Reading a helical target surface through single and paired replacements in a minibinder

The surface our binder covered was mostly helical: a run of oily and aromatic side chains, with charged residues along its borders and polar loops at its edges. It belongs to the Y1 transposase domain protein of Pseudohongiella spirulinae. Enzymes of this family use a tyrosine to cut and rejoin single-stranded DNA. Every structure and every binding effect described here was computed; nothing was measured at the bench.

Target sequence: MFREPRDYRYYLKLWMDCAKRYGLDVHAFCEMTNHIHFLVTNRQKDAISRTMQTVGSNYARYVNREYDRTGSLWEGRHRAHLVQGMEYVMQCYCYIELNPVRTGIAAKPSDYPWSSYHNTAIGSPGWLTRHGTALTDEDAFEVEVCDYH

The binder was a helical minibinder of 89 residues.

Starting binder sequence: MSDEELKKKLKKEFEKIMKNKKAKLSEGAKVFKKLYKAMHESKDKKIKIEYAKMLAGLYIHLADRFGVKEASKELKKVIKEFKEKKKKQ

Predicted structure:
């Protein structure tokens, strides 16, 4: 799914732009080589599906162009899982940002560059939507994206 | 003390731990315990979410400083003790 640092940056930018466009708040993320987690909240109907559709098609085009591939060789599939309750939201945050350590890719969360860990510092600017008062519609979802190839 | 006033107080304690490079794991765990209790006792969903974010940030920060295994051991003990106390009530 990702070959070089620029691929991670391109995918994340694409995701965040689409999330903003389709009304999706992003609370945490981690981009693994072939496996991506997001913790999100819908602010608009069908925001997850619309985001994933646009990201999937645009990223496939990027990969085909940048790596001289033809056809639809890249296939990202997603699953969205409801996360009910603030304790489980907390646990999902931790699970996402600690994933590089649990999988042995990094020794510490701070050593892995492609997660929201670097965006959660107090007062630091970042990619994350400000987590405010707006969980009135209120369910969080874990979105998992996998590269099956 | 109101929910908002308590949140502001605990946020200051959280920020002190996050900024103090010499804070011990036990000191972080004490702040985690206060935040965890406050999250469960708050009646304001917006404030509960702010607590959840602080709890996650603190957990991950302590895991970064002290190792995932050591931080998890200490913080899961805090959670377990809270749940056991809740059952007795």
């Amino acid at each position: 799914m990702f070959r070089e640092p620029r691929d991670y940056r391109y995918y994340l930018k694409l995701w965040m732009d689409c999330a903003k466009r389709y009304g999706l708040d992003v609370h945490a993320f981690c981009e693994m080589t072939n496996h991506i987690h997001f913790l999100v909240t819908n602010r608009q109907k069908d925001a997850i599906s619309r985001t994933m559709q646009t990201v999937g098609s645009n990223y496939a085009r990027y990969v085909n162009r940048e790596y001289d591939r033809t056809g639809s060789l890249w296939e990202g599939r997603h699953r969205a899982h409801l996360v009910q309750g603030m304790e489980y939201v907390m646990q999902c945050y931790c699970y996402i940002e600690l994933n590089p350590v649990r999988t042995g890719i990094a020794a510490k969360p701070s050593d892995y560059p492609w997660s929201s860990y670097h965006n959660t510092a107090i007062g630091s600017p970042g990619w994350l939507t400000r987590h405010g008062t707006a969980l009135t519609d209120e369910d969080a979802f874990e979105v998992e994206v996998c590269d099956y190839h | 003390m109101s929910d908002e006033e308590l949140k502001k107080k605990l946020k200051k304690e959280f920020e002190k731990i996050m900024k103090n490079k010499k804070a011990k794991l036990s000191e972080g765990a004490k702040v985690f315990k206060k935040l965890y209790k406050a999250m469960h006792e708050s009646k304001d969903k917006k404030i509960k979410i702010e607590y959840a974010k602080m709890l996650a940030g603190l957990y991950i920060h302590l895991a970064d400083r002290f190792g995932v295994k050591e931080a998890s051991k200490e913080l899961k003990k805090v959670i377990k003790e809270f749940k056991e106390k809740k059952k007795k009530q």

In the starting model, the binder's helix 3 did most of the work. I49 and A52 met the target's M86, L55 met M90, A56 met Y93, and Y59 and I60 covered the patch around C94 and L98. At the far end, D64 hydrogen-bonded to S110. Helix 2 placed Y36 against E87, and helix 4 contributed V68 against V101 and a salt bridge from K83 to E87. This was the baseline for the opening round.

That round made two replacements in helix 3, A56G/I60L. Predicted affinity decreased sharply, and the baseline stood. A56 had touched Y93, and I60 had sat among C94, E97, L98, P109 and Y117; with both changed, the model could no longer place the binder reliably. Glycine tends to loosen a helix, which may have contributed, but the pair cannot be separated.

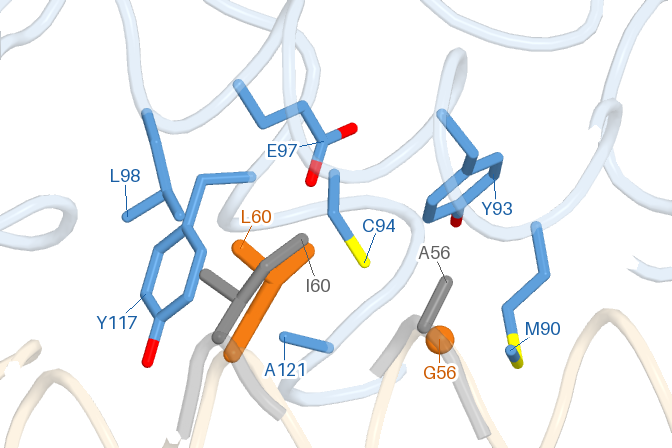
Close-up of A56G/I60L, with the old side chains in gray, the new ones in orange, and target residues M90, Y93, C94, E97, L98, Y117 and A121 in blue. Only one of the repeated predictions is pictured each time, with dashes for its possible hydrogen bonds; the discussion ignores those that don't recur across predictions.

Next came V31I/D64K, in helices 2 and 3. Again predicted affinity fell a long way, no dependable placement emerged, and the baseline was kept. V31 had no steady contact with the target, whereas D64 had lain beside K108 and P109 and hydrogen-bonded to S110, both side chain and backbone. Lysine probably suited this spot poorly because it brought positive charge towards the target's K108.

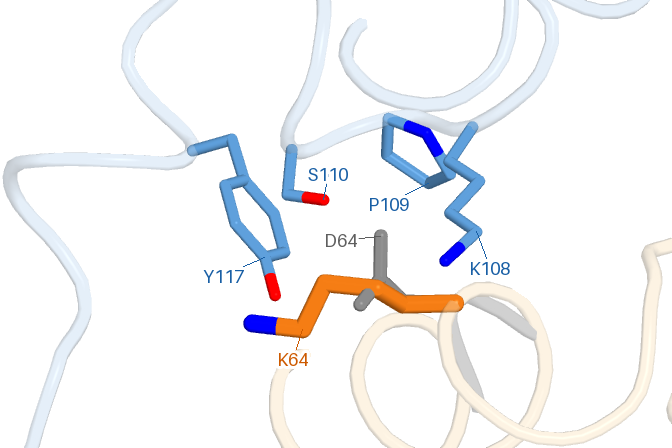
Close-up of D64K, laid onto the earlier design's pose, with target residues K108, P109, S110 and Y117.

The following round replaced a helix 3 residue near M86: I49->T. Predicted affinity increased, and T49 joined the baseline. I49 had touched both M86 and L135; T49 kept M86 and let L135 go. A lost oily contact does not explain a gain, so the contacts leave this one open.

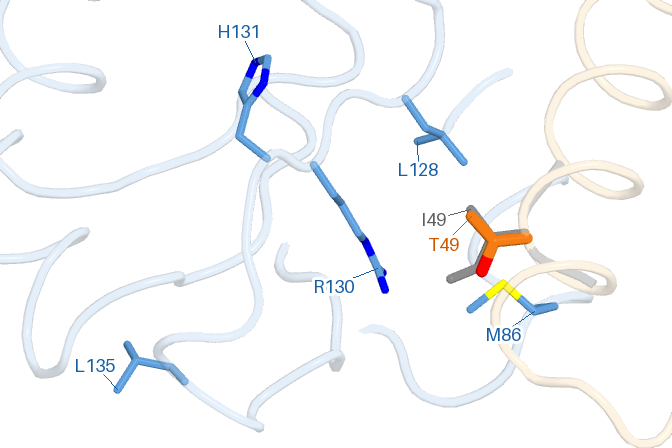
Close-up of I49T, with target residues M86, L128, R130, H131 and L135.

We then turned to G57, also in helix 3, with G57->R. This too increased predicted affinity, and R57 was carried forward. Neither residue held a steady contact with the target, though the neighboring A56 now reached M90 as well as Y93. A likely reason lies inside the binder: arginine favors a helix more than glycine does.

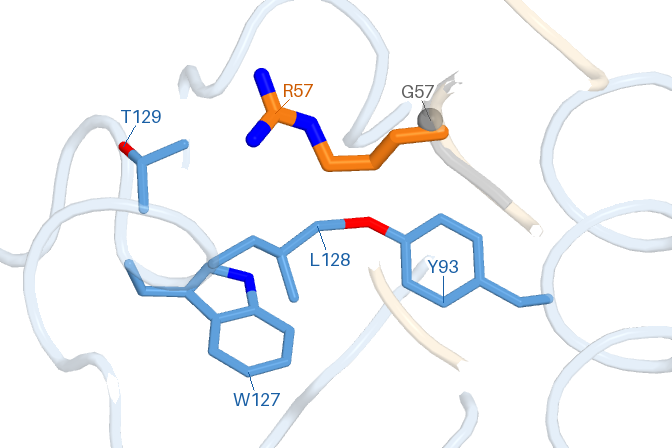
Close-up of G57R, with target residues Y93, W127, L128 and T129.

The next replacement, A52->F, put a large aromatic ring in the middle of helix 3. Predicted affinity decreased greatly, so A52 was retained. A52 had met only M86; F52 spread over M86, V89, M90 and L135. Meanwhile, Y36 lost its hydrogen bond and its packing with E87, and T49 lost M86. The ring was probably too bulky for its neighbors to stay in place.

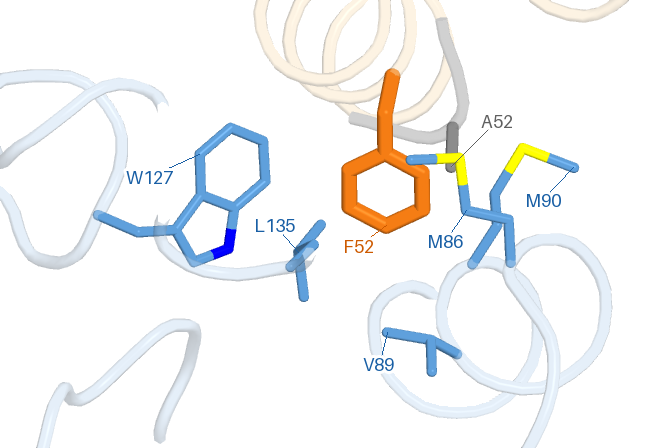
Close-up of A52F, with target residues M86, V89, M90, W127 and L135.

E50->A, one helix 3 residue along from T49, left predicted affinity about where it was, and the baseline did not change. Neither side chain had a steady contact with the target, which fits the flat result.

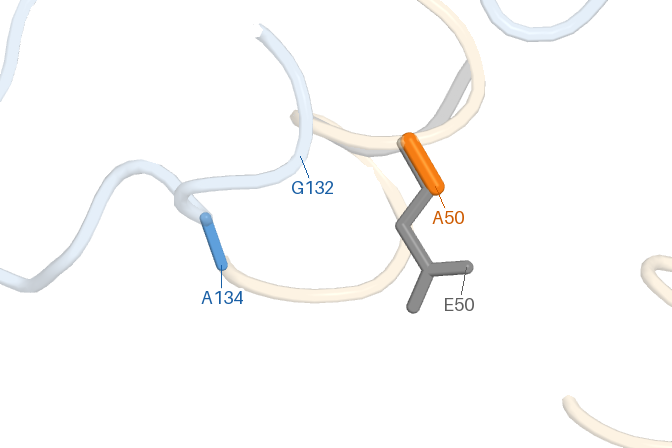
Close-up of E50A, with target residues G132 and A134.

D64->K returned in another pairing, D64K/V68L, the second replacement being in helix 4. There was a severe drop in predicted affinity, and the pair was dropped. D64 had been in contact with K108, P109, S110 and Y117, and V68 with V101; the model again lost a reliable placement. Repulsion between K64 and K108 is a reasonable suspect, but V68->L was not tested apart from it.

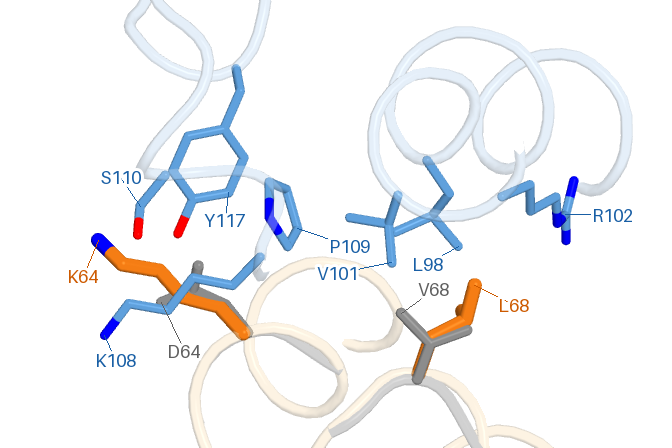
Close-up of D64K/V68L, laid onto the earlier design's pose, with target residues L98, V101, R102, K108, P109, S110 and Y117.

Back at position 56, the replacement was A56->S, adding little more than a hydroxyl. Predicted affinity decreased, though not drastically, and A56 stayed. S56 still met Y93 but no longer M90, while V68 picked up L98. A polar group probably gained little beside the oily side chain of M90.

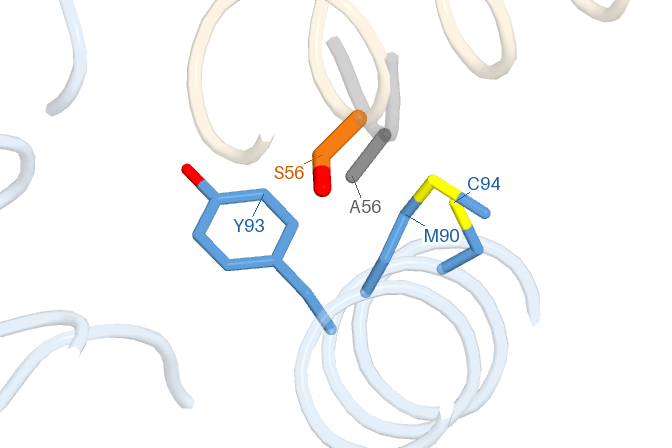
Close-up of A56S, with target residues M90, Y93 and C94.

The same position then received a long, oily side chain, A56->M. Here the predicted loss of affinity was large, and the baseline held. M56 kept M90 and Y93 and added L135, but the whole binder shifted on the target and T49 came away from M86. The likely problem was size: there seemed to be little spare room at 56.

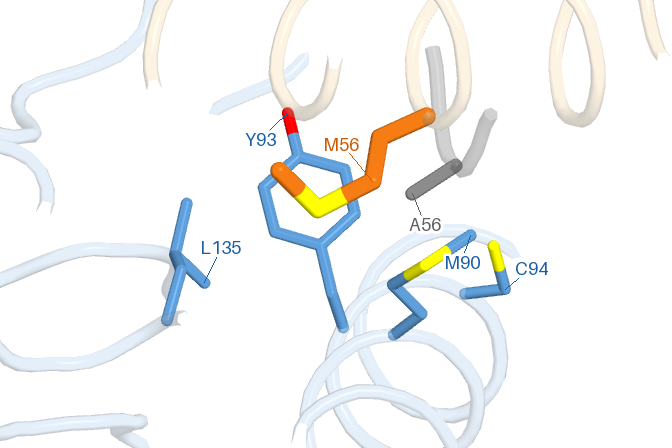
Close-up of A56M, with target residues M90, Y93, C94 and L135.

In helix 2, M39Y/H40E were made together. Predicted affinity went down steeply, and neither was kept. M39 had touched M86 and E87; Y39 met M86 and M90. H40 had only brushed E87, and E40 had no steady contact. K45 gained a salt bridge with D137 and R57 a hydrogen bond with Y93, but Y36 let go of E87 and A56 of M90. Adding negative charge near E87 may have hurt, though the pair hides each share.

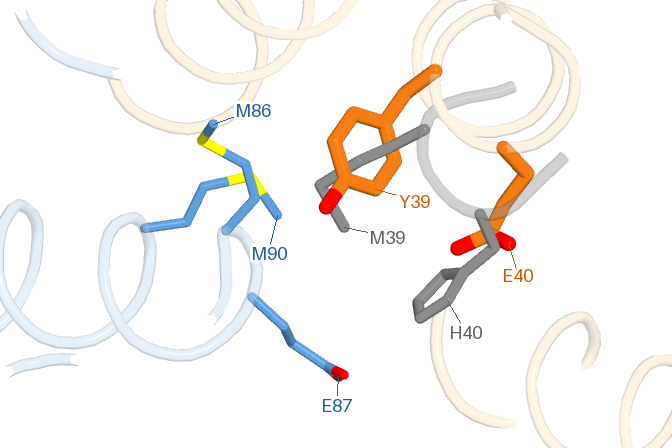
Close-up of M39Y/H40E, with target residues M86, E87 and M90.

K53W/I60L followed, both in helix 3. Predicted affinity increased, and both became part of the baseline. K53 had made only loose contact with H27, L128, T133 and L135; W53 settled against Y93 and R130. L60 kept C94, E97, L98 and Y117 but gave up Y93 and P109. Elsewhere, R57 formed a salt bridge with E97, E50 reached G132, V68 reached L98, and Y59 lost L98. Tryptophan's broad aromatic surface plausibly suited Y93 and R130, but the gain belongs to the pair.

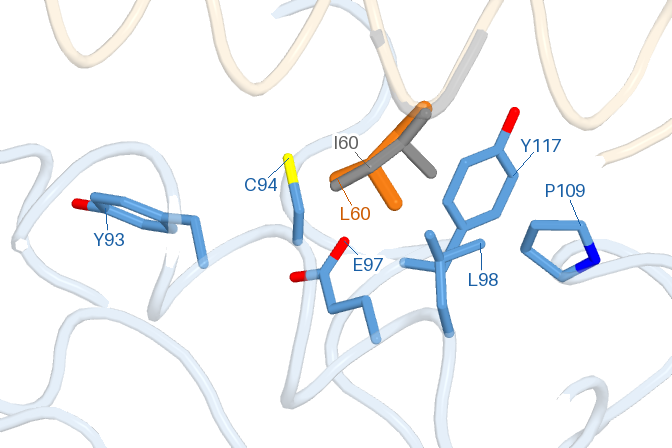
Close-up of I60L, with target residues Y93, C94, E97, L98, P109 and Y117.

The next pair, R57T/Y59I, also sat in helix 3. Predicted affinity dropped heavily, and the baseline kept R57 and Y59. T57 lost the salt bridge to E97, leaving only faint contact with T120 and A121. I59 held C94 and added M90, and W53 added T120, yet V68 lost both L98 and V101. Loss of the charge pairing with E97 may be part of the answer, but the replacements were not separated.

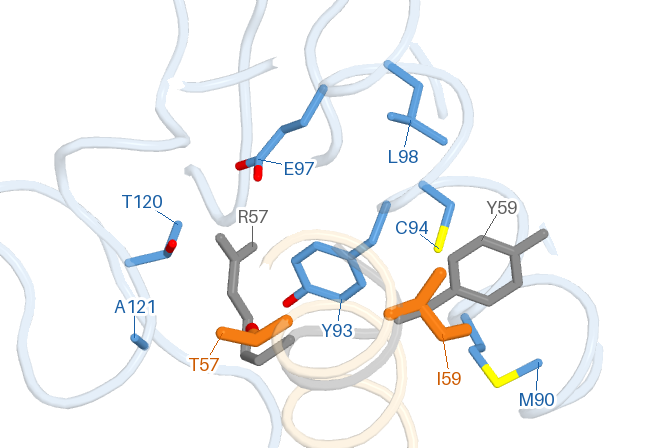
Close-up of R57T/Y59I, with target residues M90, Y93, C94, E97, L98, T120 and A121.

D64->E kept the negative charge and lengthened the side chain. Predicted affinity hardly moved, so D64 remained. E64 preserved the contacts with K108, P109, S110 and Y117, including the hydrogen bonds to S110's side chain and backbone, and Y59 regained L98. Keeping the acid probably kept the interaction.

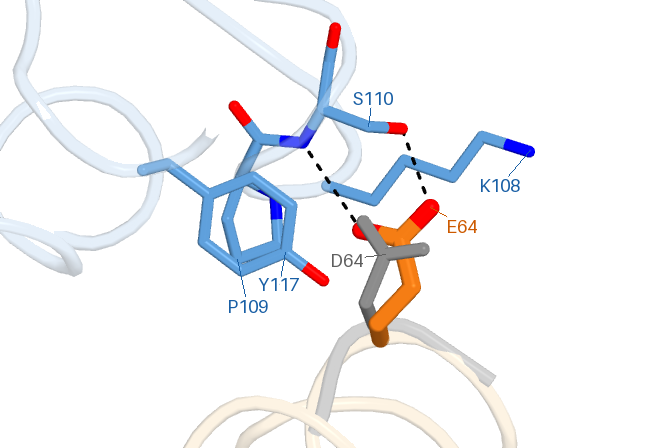
Close-up of D64E, with target residues K108, P109, S110 and Y117.

At position 49, by now in contact with M86, H131 and G132, the replacement was T49->Y. No real change in predicted affinity followed, and T49 stayed. Y49 kept M86 and H131, exchanged G132 for V89, and K48 came to rest against M86. The exchange of contacts may simply have balanced out.

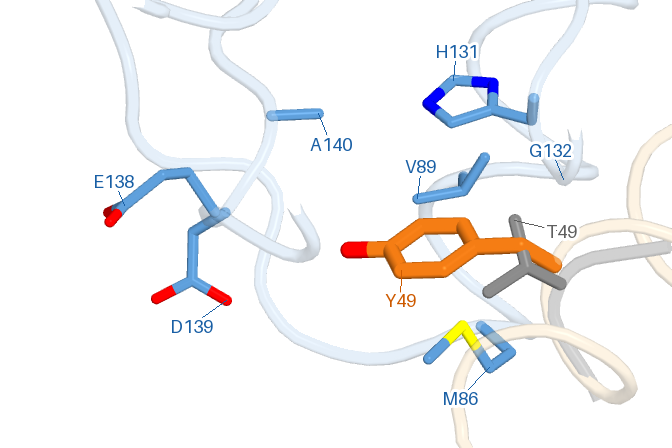
Close-up of T49Y, with target residues M86, V89, H131, G132, E138, D139 and A140.

L55->Y changed a central helix 3 residue facing M90. The result was a large predicted decrease in affinity, and L55 was kept. Y55 still met M90, but Y36 lost its packing against E87, E50 lost G132, and A56 lost Y93. Tyrosine is bulkier and more polar than leucine, which probably disturbed the surroundings.

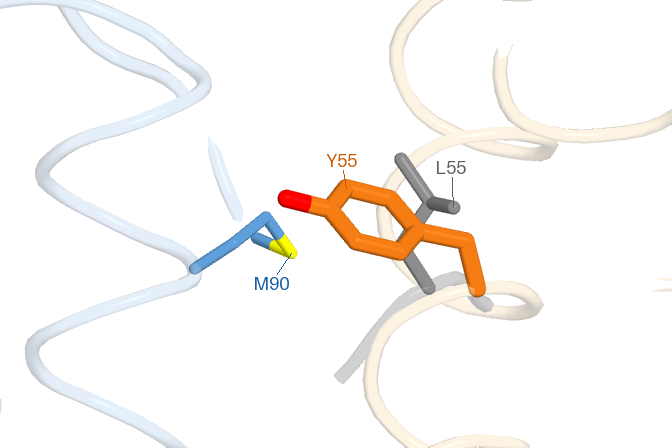
Close-up of L55Y, with target residue M90.

E50->A was tried again, now that E50 lay against G132. Predicted affinity was once more about the same, and E50 stayed. A50 made only slight contact with G132, which suggests that the glutamate's touch there was worth little.

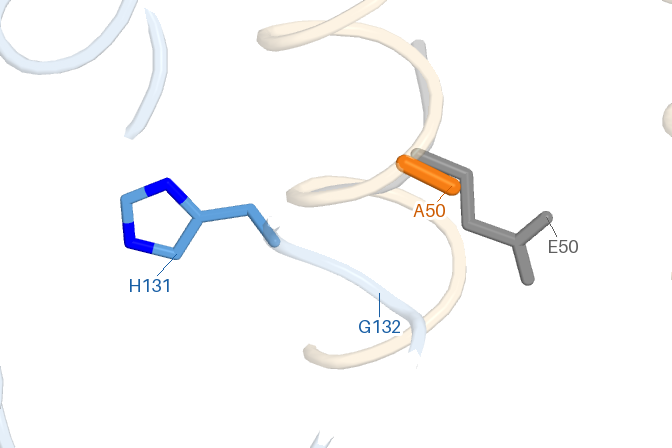
Close-up of E50A on the later baseline, with target residues H131 and G132.

S72->E, in helix 4, put an acid where serine had made no steady contact. Predicted affinity stayed level, and the baseline stood. E72 formed a salt bridge with R102, as opposite charges would allow, while V68 lost L98; the one may have offset the other.

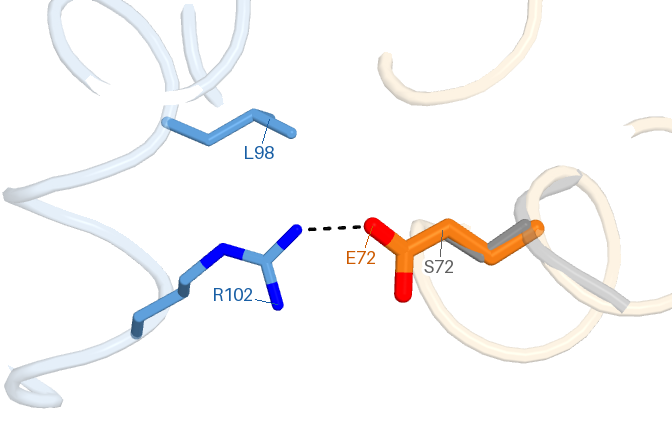
Close-up of S72E, with target residues L98 and R102.

That closed the series. The best design carried I49T, G57R, K53W and I60L, and its predicted affinity was far higher than that of the starting binder, with a confidently modelled interface.

Final binder sequence: MSDEELKKKLKKEFEKIMKNKKAKLSEGAKVFKKLYKAMHESKDKKIKTEYAWMLARLYLHLADRFGVKEASKELKKVIKEFKEKKKKQ

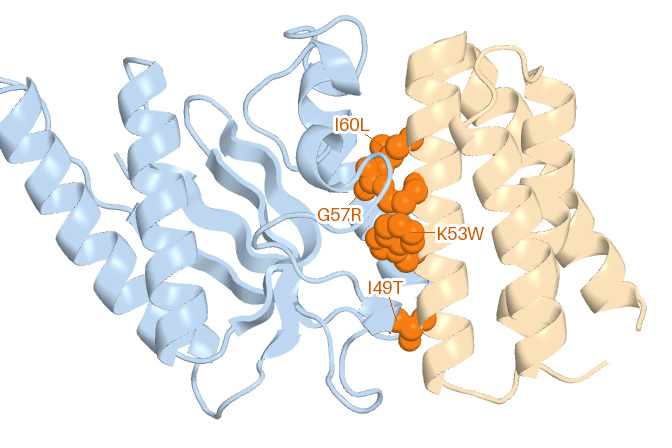
The whole final complex, with the target in pale blue, the binder in pale orange, and the side chains that differ from the start as orange spheres.

What, then, do the predictions say this target wants? Above all, a closely fitted helix 3. Facing M86, M90 and Y93, they favor small alanines at 52 and 56: phenylalanine at 52 and methionine at 56 were costly, and even serine at 56 lost ground. At 55 they favor leucine over tyrosine against M90. Position 49 is more forgiving, since threonine improved on isoleucine and tyrosine did about as well as threonine.

Along the same helix, W53 against Y93 and R130, with L60 against C94, E97, L98 and Y117, is a favored combination, though neither has been credited alone. L60 had also appeared in a failed pair with G56, so its value may depend on its company. Arginine at 57 is favored over glycine, and it later paired with E97; its loss was tested only alongside that of Y59.

At 64, the predictions favor an acid, aspartate or glutamate, beside K108 and S110. Lysine there failed in both pairs that included it, so positive charge is best avoided. In helix 2, Y36 against E87 was disturbed in several of the poor designs, which makes it worth protecting, although it was never replaced itself. K83, opposite E87, and V68, near L98 and V101, also look useful but lack a clean test. Positions 50 and 72 tolerated the changes tried and seem the freer places to vary. The broad lesson is to match charge at the borders, keep the center oily and snug, and be wary of bulk that adds contacts while pushing its neighbors out of place.